A surface rich in alanine gives an antibody little to hold. This site on YajA, a protein from Pseudomonadota, is largely helical, with small methyl groups set among a few larger hydrophobic side chains and several polar ones. A binder has to fit closely against the nonpolar parts without leaving the polar groups short of partners.

The target sequence is: MKSKPTPEQVKAARIAAGLSLKEAADTFGYQLNSWQMKESAGKASRSLSIGEYEYLLLLANQHPEYKIVKK

The starting antibody Fv is: VH: EVHLQQSGPELVKPGASVKMSCKTSGYDFLHNHIHWMKQSHGKSLEWIGGIVPKNDYITYNQKFKVRATLTVGRSSSTAYMDLRSLTSEDSAVYYCVRLSIVLFFAIDVWGAGTTVTVSS VL: DIVLTQSPGSLTVSLGQRATISCRASESLEENGYIYLHWYQQKPGQSPKLLIYRISNLAFGIPARFNGSGSGTDFALTINPVEADDVATYFCQQSMDLGSTFGGGTKLEIK

Every structure and binding outcome here comes from computation, and none has been measured. HC and LC mark the binder's heavy and light chains, numbered sequentially rather than by an antibody scheme. Each variant is made from the baseline, the best design so far, and compared with it.

Problem: What does HC Asn55Asp with LC Tyr36Ile/Asp97Ser do to the starting design?

Solution: The combination is predicted to be harmless, with no gain to carry forward. HC Asn55 hydrogen-bonds to the backbone of target Ile15, whereas aspartate, lacking the amide donor, only grazes it. LC Ile36 gives up tyrosine's contact with target Thr6, and LC position 97 stays marginal to target Glu8. The lost contacts appear dispensable in this combination.

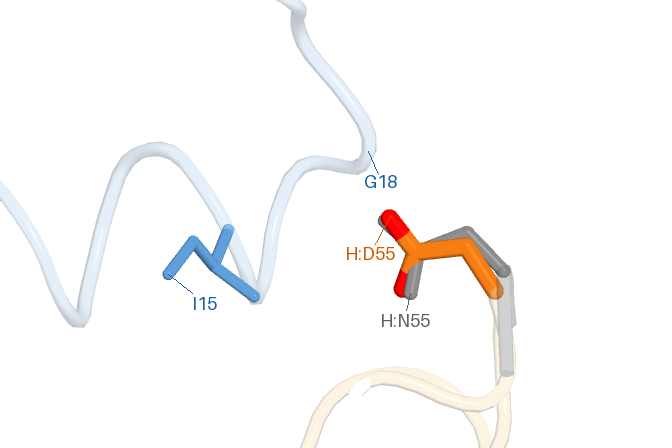
HC Asn55Asp near target Ile15 and Gly18, with the old side chain gray, the new one orange and target residues blue. These views use one predicted model apiece and draw its polar contacts as dashes; the text follows the consensus of the predictions, so the two can differ.

Problem: How does HC Lys54Gln fare?

Solution: It is predicted to bind far worse. The lysine rests against target Ala17 and Gly18, where a helix gives way to a loop, and with glutamine the complex cannot be modelled reliably. Lysine's positive charge may suit the exposed carbonyls at that helix end.

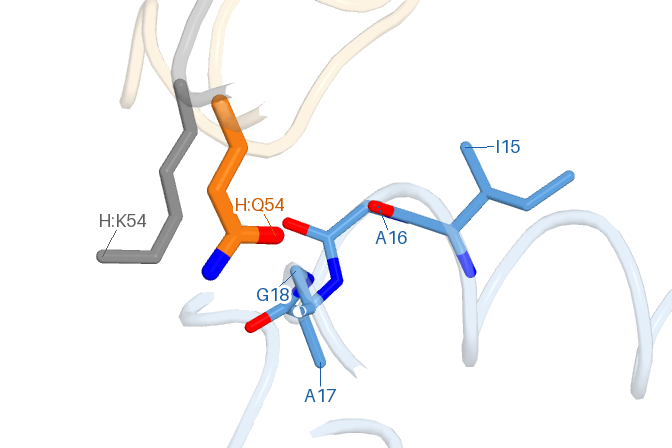
HC Lys54Gln laid onto the baseline pose, beside target Ile15, Ala16, Ala17 and Gly18.

Problem: What happens with HC His31Arg and LC Gly99Ile?

Solution: Predicted binding is about the same, so the baseline stays. HC Arg31 trades packing against target Asn61 for Ala16, while keeping the Ala60 contact and the hydrogen bond to Gln62. That bond uses the binder's backbone, which may explain the tolerance. LC position 99 makes no lasting contact in either form.

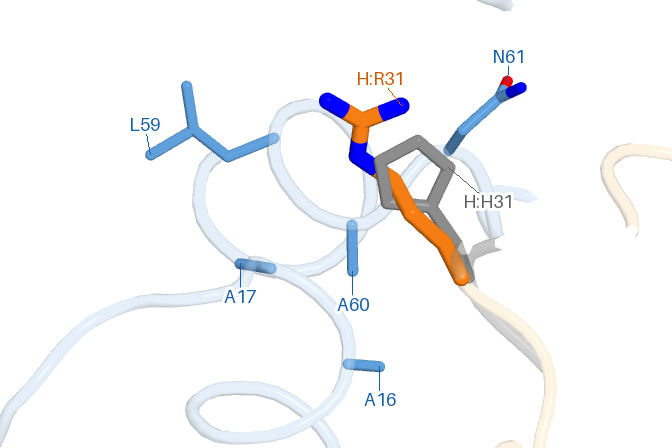
HC His31Arg with target Ala16, Ala60 and Asn61.

Problem: What is the effect of HC Lys54Leu?

Solution: The result is a large predicted loss. Where lysine lies against target Ala17 and Gly18, leucine yields no dependable arrangement. Since neither a neutral polar nor a hydrophobic replacement serves, lysine's charge or reach probably matters.

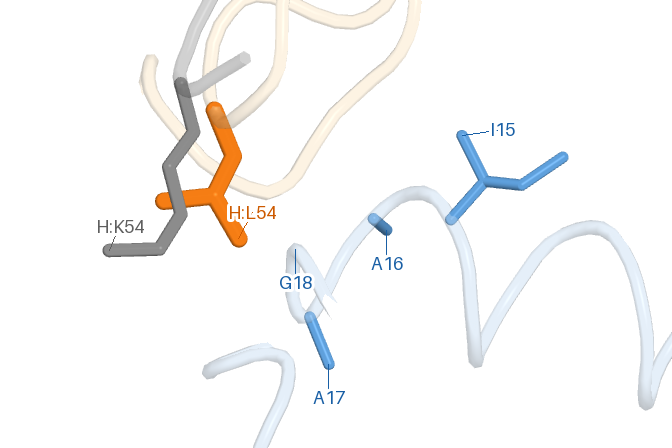
HC Lys54Leu overlaid on the baseline pose, next to target Ile15 through Gly18.

Problem: How does the aromatic pair HC His33Phe/Phe105Tyr perform?

Solution: This variant is predicted to bind worse, and its placement is uncertain. In the baseline, HC His33 hydrogen-bonds to the backbone of target Ala12, and HC Phe105 covers target Glu8, Gln9 and Ala12. An added hydroxyl might be awkward to bury there, but the two mutations are not tested separately.

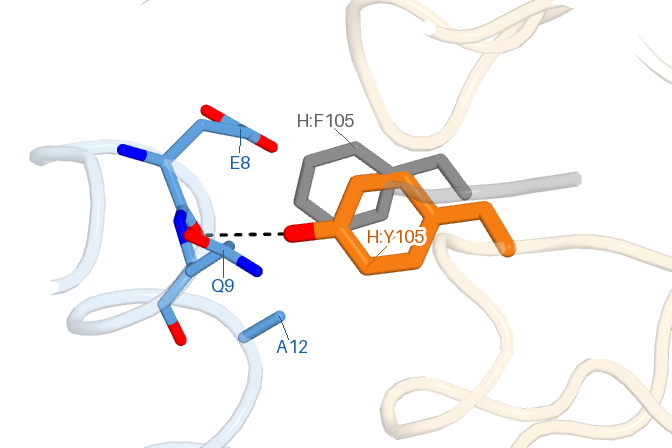
HC Phe105Tyr beside target Glu8, Gln9 and Ala12.

Problem: What follows from HC Val52Phe/Ile101Val/Phe105Asn?

Solution: Together they are predicted to be very harmful, and no trustworthy pose emerges. The mutations add bulk where HC Val52 meets target Ile15, shorten the side chain lying on target Gln9, Ala12 and Ala13, and replace the ring over target Glu8, Gln9 and Ala12 with a small amide. Any of these could spoil the fit along the helix.

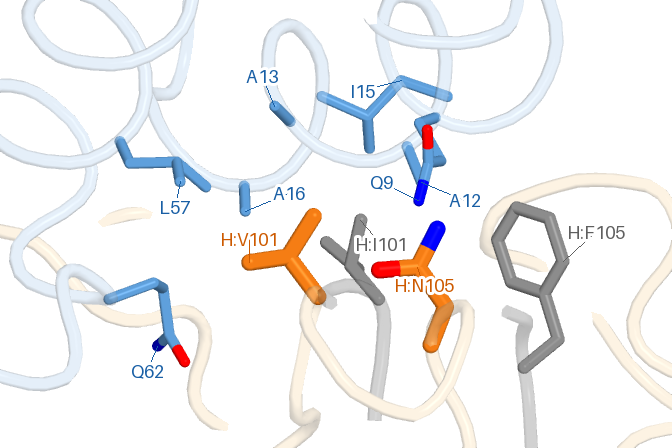
HC Ile101Val/Phe105Asn with target residues including Gln9, Ala12, Ala13 and Ile15.

Problem: Where does HC Asp28Ser/His31Phe/Lys54Tyr lead?

Solution: It leads to a large predicted loss. In the baseline, HC Asp28 hydrogen-bonds to target Asn61, and HC His31 sits against target Ala60 and Asn61. The new contacts are too uncertain to read. Removing HC Lys54 could be enough to explain the result, so little can be concluded about the other mutations.

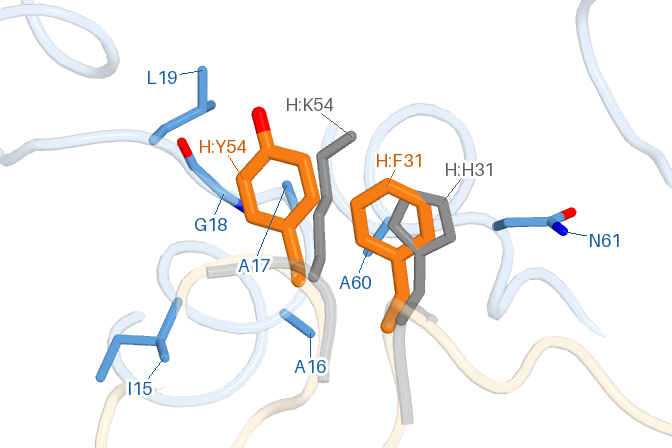
HC His31Phe/Lys54Tyr placed on the baseline pose, near target Ala17, Gly18, Ala60 and Asn61.

Problem: What does HC Ile101His do on its own?

Solution: The variant is predicted to bind far worse and has no well-defined pose. Isoleucine nestles against target Gln9, Ala12 and Ala13 while its backbone hydrogen-bonds to Gln9. A flat, polar imidazole is probably a poor match for those alanine methyl groups.

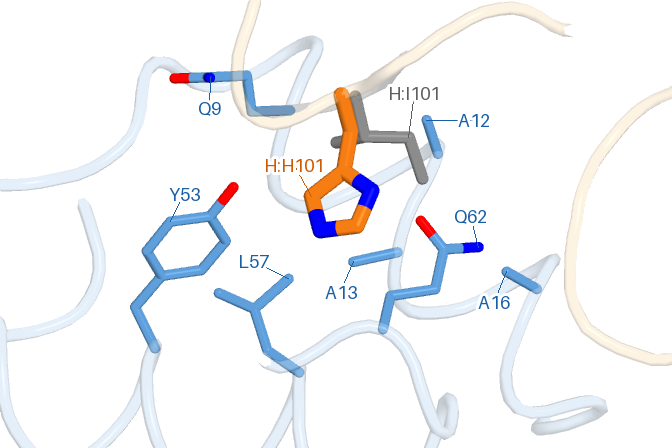
HC Ile101His superimposed on the baseline pose, with target Gln9, Ala12, Ala13 and their neighbours.

Problem: And what about HC Ile101Phe?

Solution: This too is a large predicted loss, with no reliable complex to inspect. Phenylalanine is nonpolar, so hydrophobicity alone seems insufficient. The patch around target Ala12 and Ala13 probably needs isoleucine's compact, branched shape.

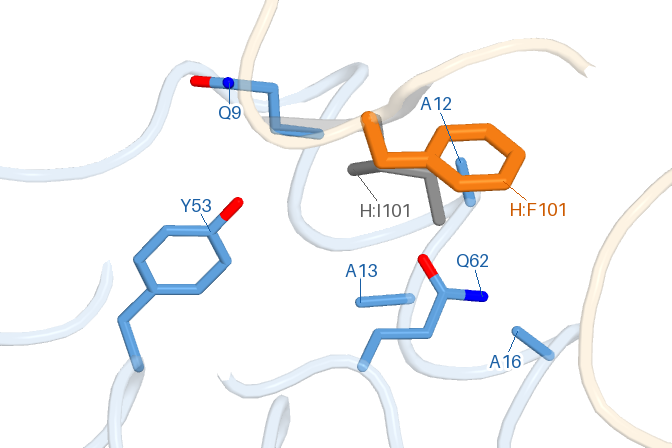
HC Ile101Phe set onto the baseline pose, near target Gln9, Ala12, Ala13 and Tyr53.

Problem: How does the design respond to HC Asn32Arg?

Solution: It is predicted to bind better and becomes the baseline. Asparagine only brushes target Gln62, while the longer arginine packs against it, and HC Ile101 now reaches the same residue. HC His33 loses its hydrogen bond to the backbone of target Ala12. Closer packing around target Gln62 may contribute, though the contacts do not establish it as the cause.

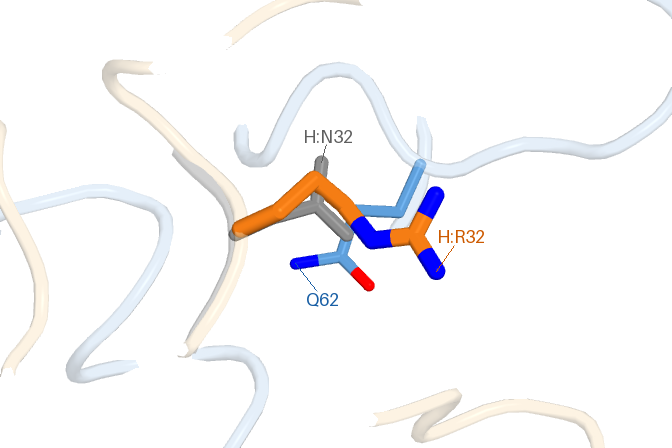
HC Asn32Arg beside target Gln62.

Problem: What comes of pairing HC Phe104Tyr with LC Glu31Ser?

Solution: The pair brings a predicted gain, and both mutations are carried forward. HC Tyr104 keeps the ring against target Gln9 and adds a hydrogen bond to target Ser3, which phenylalanine's side chain cannot make. LC position 31 has no stable contact before or after, and LC Tyr36 loses its hydrogen bond and packing with target Glu8. The hydroxyl is a plausible contributor, but removing the glutamate's charge may also count.

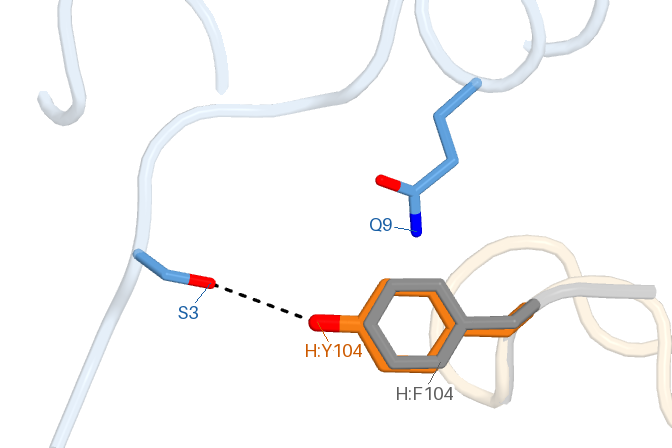
HC Phe104Tyr with target Ser3 and Gln9.

Problem: What does HC Tyr104Lys do to this baseline?

Solution: It is predicted to be very harmful, leaving the binding geometry unresolved. A flexible, charged lysine presumably cannot replace the broad ring that lies on target Gln9 and holds a hydroxyl toward Ser3.

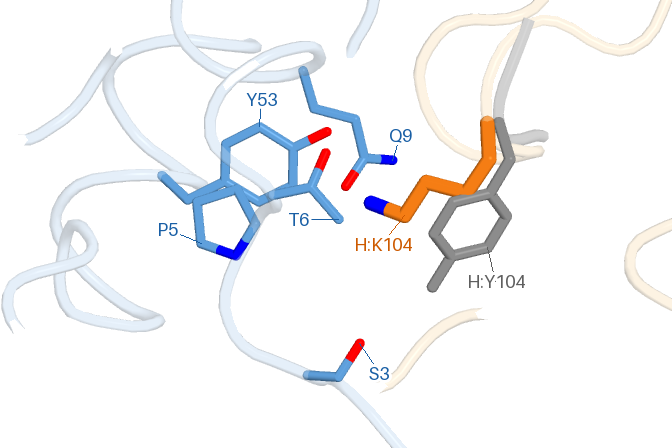
HC Tyr104Lys laid onto the baseline pose, near target Ser3, Thr6 and Gln9.

Problem: How does HC Asn55Val/Tyr104Gly with LC Tyr34Phe compare?

Solution: It is predicted to bind worse. HC Gly104 loses the bond to target Ser3 and most contact with Gln9, and HC Val55 drops the bond to the backbone of target Ile15. LC Phe34 keeps target Thr6 but lets go of Pro7 and Glu8. A new hydrogen bond from HC Arg32 to target Gln62 apparently fails to offset the thinner packing, though no single mutation can be blamed.

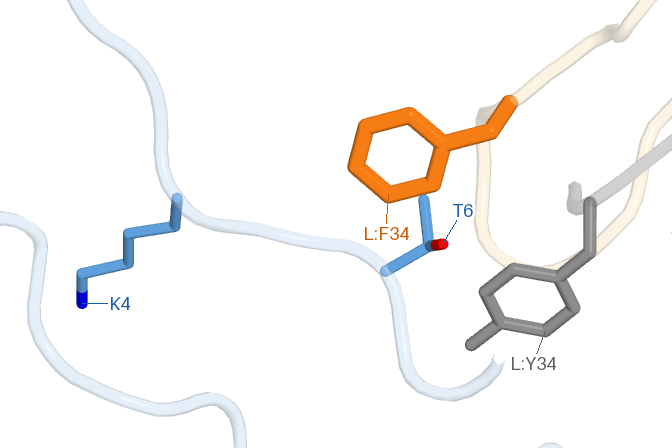
LC Tyr34Phe near target Lys4 and Thr6, with the old binder laid onto the new pose.

Problem: What results from HC Tyr104Ser with LC Tyr36Leu/Asp97His?

Solution: The predicted loss is large. HC Ser104 hardly reaches target Gln9 and makes no bond to Ser3, while LC Leu36 loses target Thr6. LC His97 does gain packing and a hydrogen bond with target Glu8, which aspartate only skims, and several other contacts shift. Removing both tyrosine rings probably outweighs these additions.

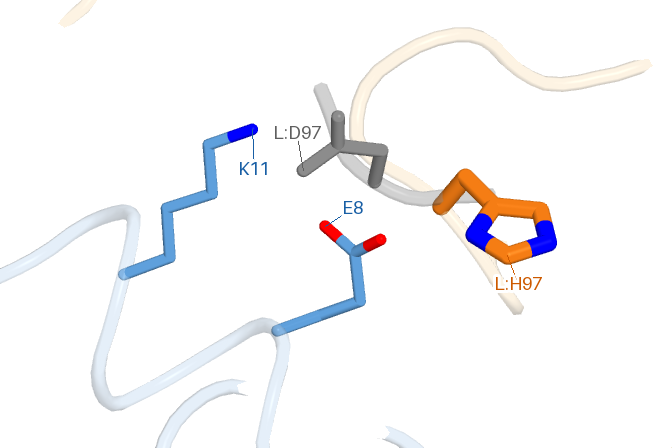
LC Asp97His with target Glu8 and Lys11.

Problem: What is the outcome of HC His31Tyr/Tyr57Val?

Solution: The pair is predicted to be harmless, and the baseline is unchanged. HC Tyr31 preserves histidine's contacts with target Ala60 and Asn61, along with the backbone bond to Gln62. HC Val57, though smaller than tyrosine, still meets target Ile15. Contacts gained and lost elsewhere seem to balance.

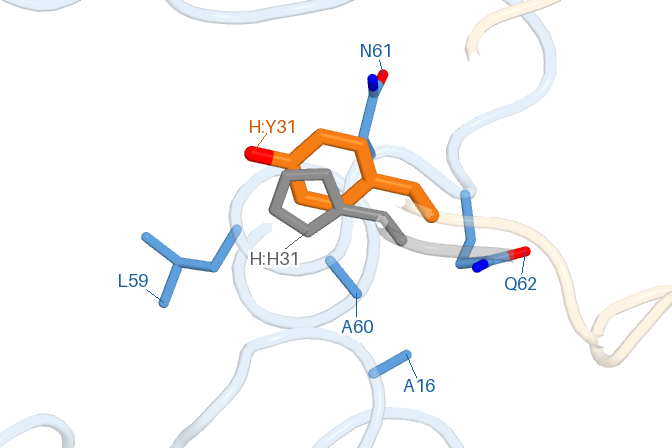
HC His31Tyr among target Ala16, Leu59, Ala60, Asn61 and Gln62.

Problem: How does HC Val102Ser turn out?

Solution: This mutation is predicted to be harmful. Valine makes a hydrophobic contact with target Leu57, whereas the smaller, polar serine only skirts Leu57 and Gln9. Hydrogen bonds appear elsewhere, from HC Arg32 to target Gln62 and from LC Tyr36 to target Glu8, but the nonpolar contact seems to be worth more.

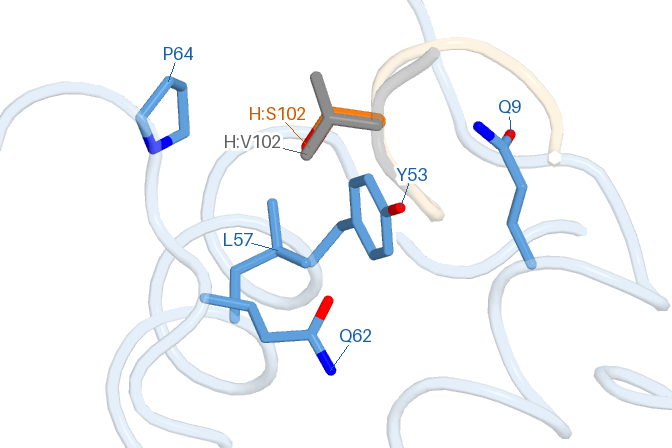
HC Val102Ser near target Gln9, Tyr53 and Leu57.

Problem: What happens with HC Arg32Thr?

Solution: The change is predicted to be neutral, and arginine stays. Threonine makes only slight contact with target Gln62, which HC Ile101 also releases. Meanwhile HC His33 regains its bond to the backbone of target Ala12, and HC His31 shifts from target Asn61 to Ala16. The loop appears to have comparable ways to settle, so arginine's packing is not essential.

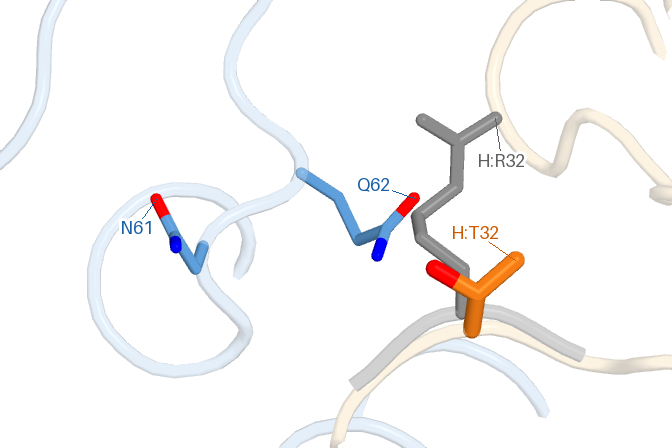
HC Arg32Thr beside target Asn61 and Gln62.

Problem: How does HC His33Phe/Asn55Val with LC Asp97Phe fare?

Solution: The combination is predicted to bind better, and all three mutations are kept. LC Asp97 only grazes target Glu8 and Lys11, but phenylalanine spreads across Lys11, Ala12 and Ile15, whose hydrocarbon portions suit a nonpolar ring. HC Phe33 lies on target Ala12 as histidine does, and HC Val55 gives up the bond to the backbone of target Ile15. Elsewhere, LC Asn32 gains target Ala41 and HC Lys54 loses target Gly18. The new LC ring is the likeliest source of the gain, although no variant isolates it.

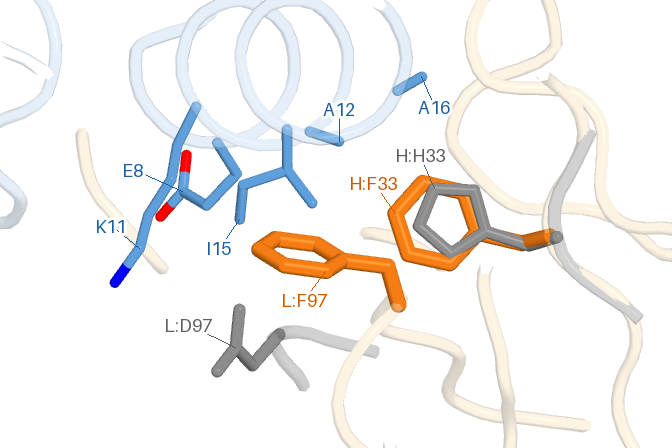
LC Asp97Phe and HC His33Phe near target Lys11, Ala12 and Ile15, with the old binder laid onto the new pose.

The best design overall carries HC Asn32Arg/His33Phe/Asn55Val/Phe104Tyr and LC Glu31Ser/Asp97Phe. It is predicted to bind far better than the start, with a confidently modelled interface.

Its sequence is: VH: EVHLQQSGPELVKPGASVKMSCKTSGYDFLHRFIHWMKQSHGKSLEWIGGIVPKVDYITYNQKFKVRATLTVGRSSSTAYMDLRSLTSEDSAVYYCVRLSIVLYFAIDVWGAGTTVTVSS VL: DIVLTQSPGSLTVSLGQRATISCRASESLESNGYIYLHWYQQKPGQSPKLLIYRISNLAFGIPARFNGSGSGTDFALTINPVEADDVATYFCQQSMFLGSTFGGGTKLEIK

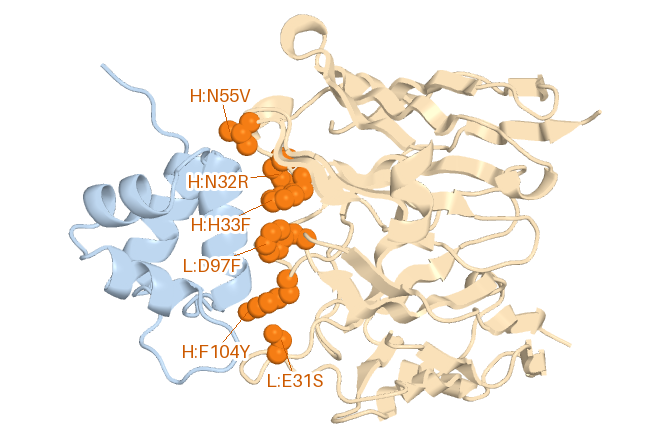
The whole final complex, with the target pale blue, the binder pale orange and the side chains that differ from the start as orange spheres.

On YajA, the predictions favor close nonpolar packing along the target helix from Glu8 to Ile15. That means branched HC Ile101 against the alanines and HC Val102 against nearby target Leu57. The best design also lays phenylalanines on this helix at HC 33, HC 105 and LC 97, though the evidence for each comes from combined mutations.

At HC 104, the predictions favor an aromatic ring on target Gln9. Its hydrogen bond to target Ser3 is absent from the final model, so the ring is the steadier feature. LC Tyr34 and Tyr36 cover target Thr6, while HC Asp28, His31 and Arg32 hold target Ala60 through Gln62, with room for variation at HC 31 and 32. Lysine is strongly favored at HC 54, for reasons the contacts do not explain, since its packing fades by the final design.

The changes to avoid are rings at HC 101, a small polar residue at HC 102, loss of the ring at HC 104 and neutral replacements for HC Lys54. In these predictions, extra hydrogen bonds elsewhere do not make up for lost packing at the key positions.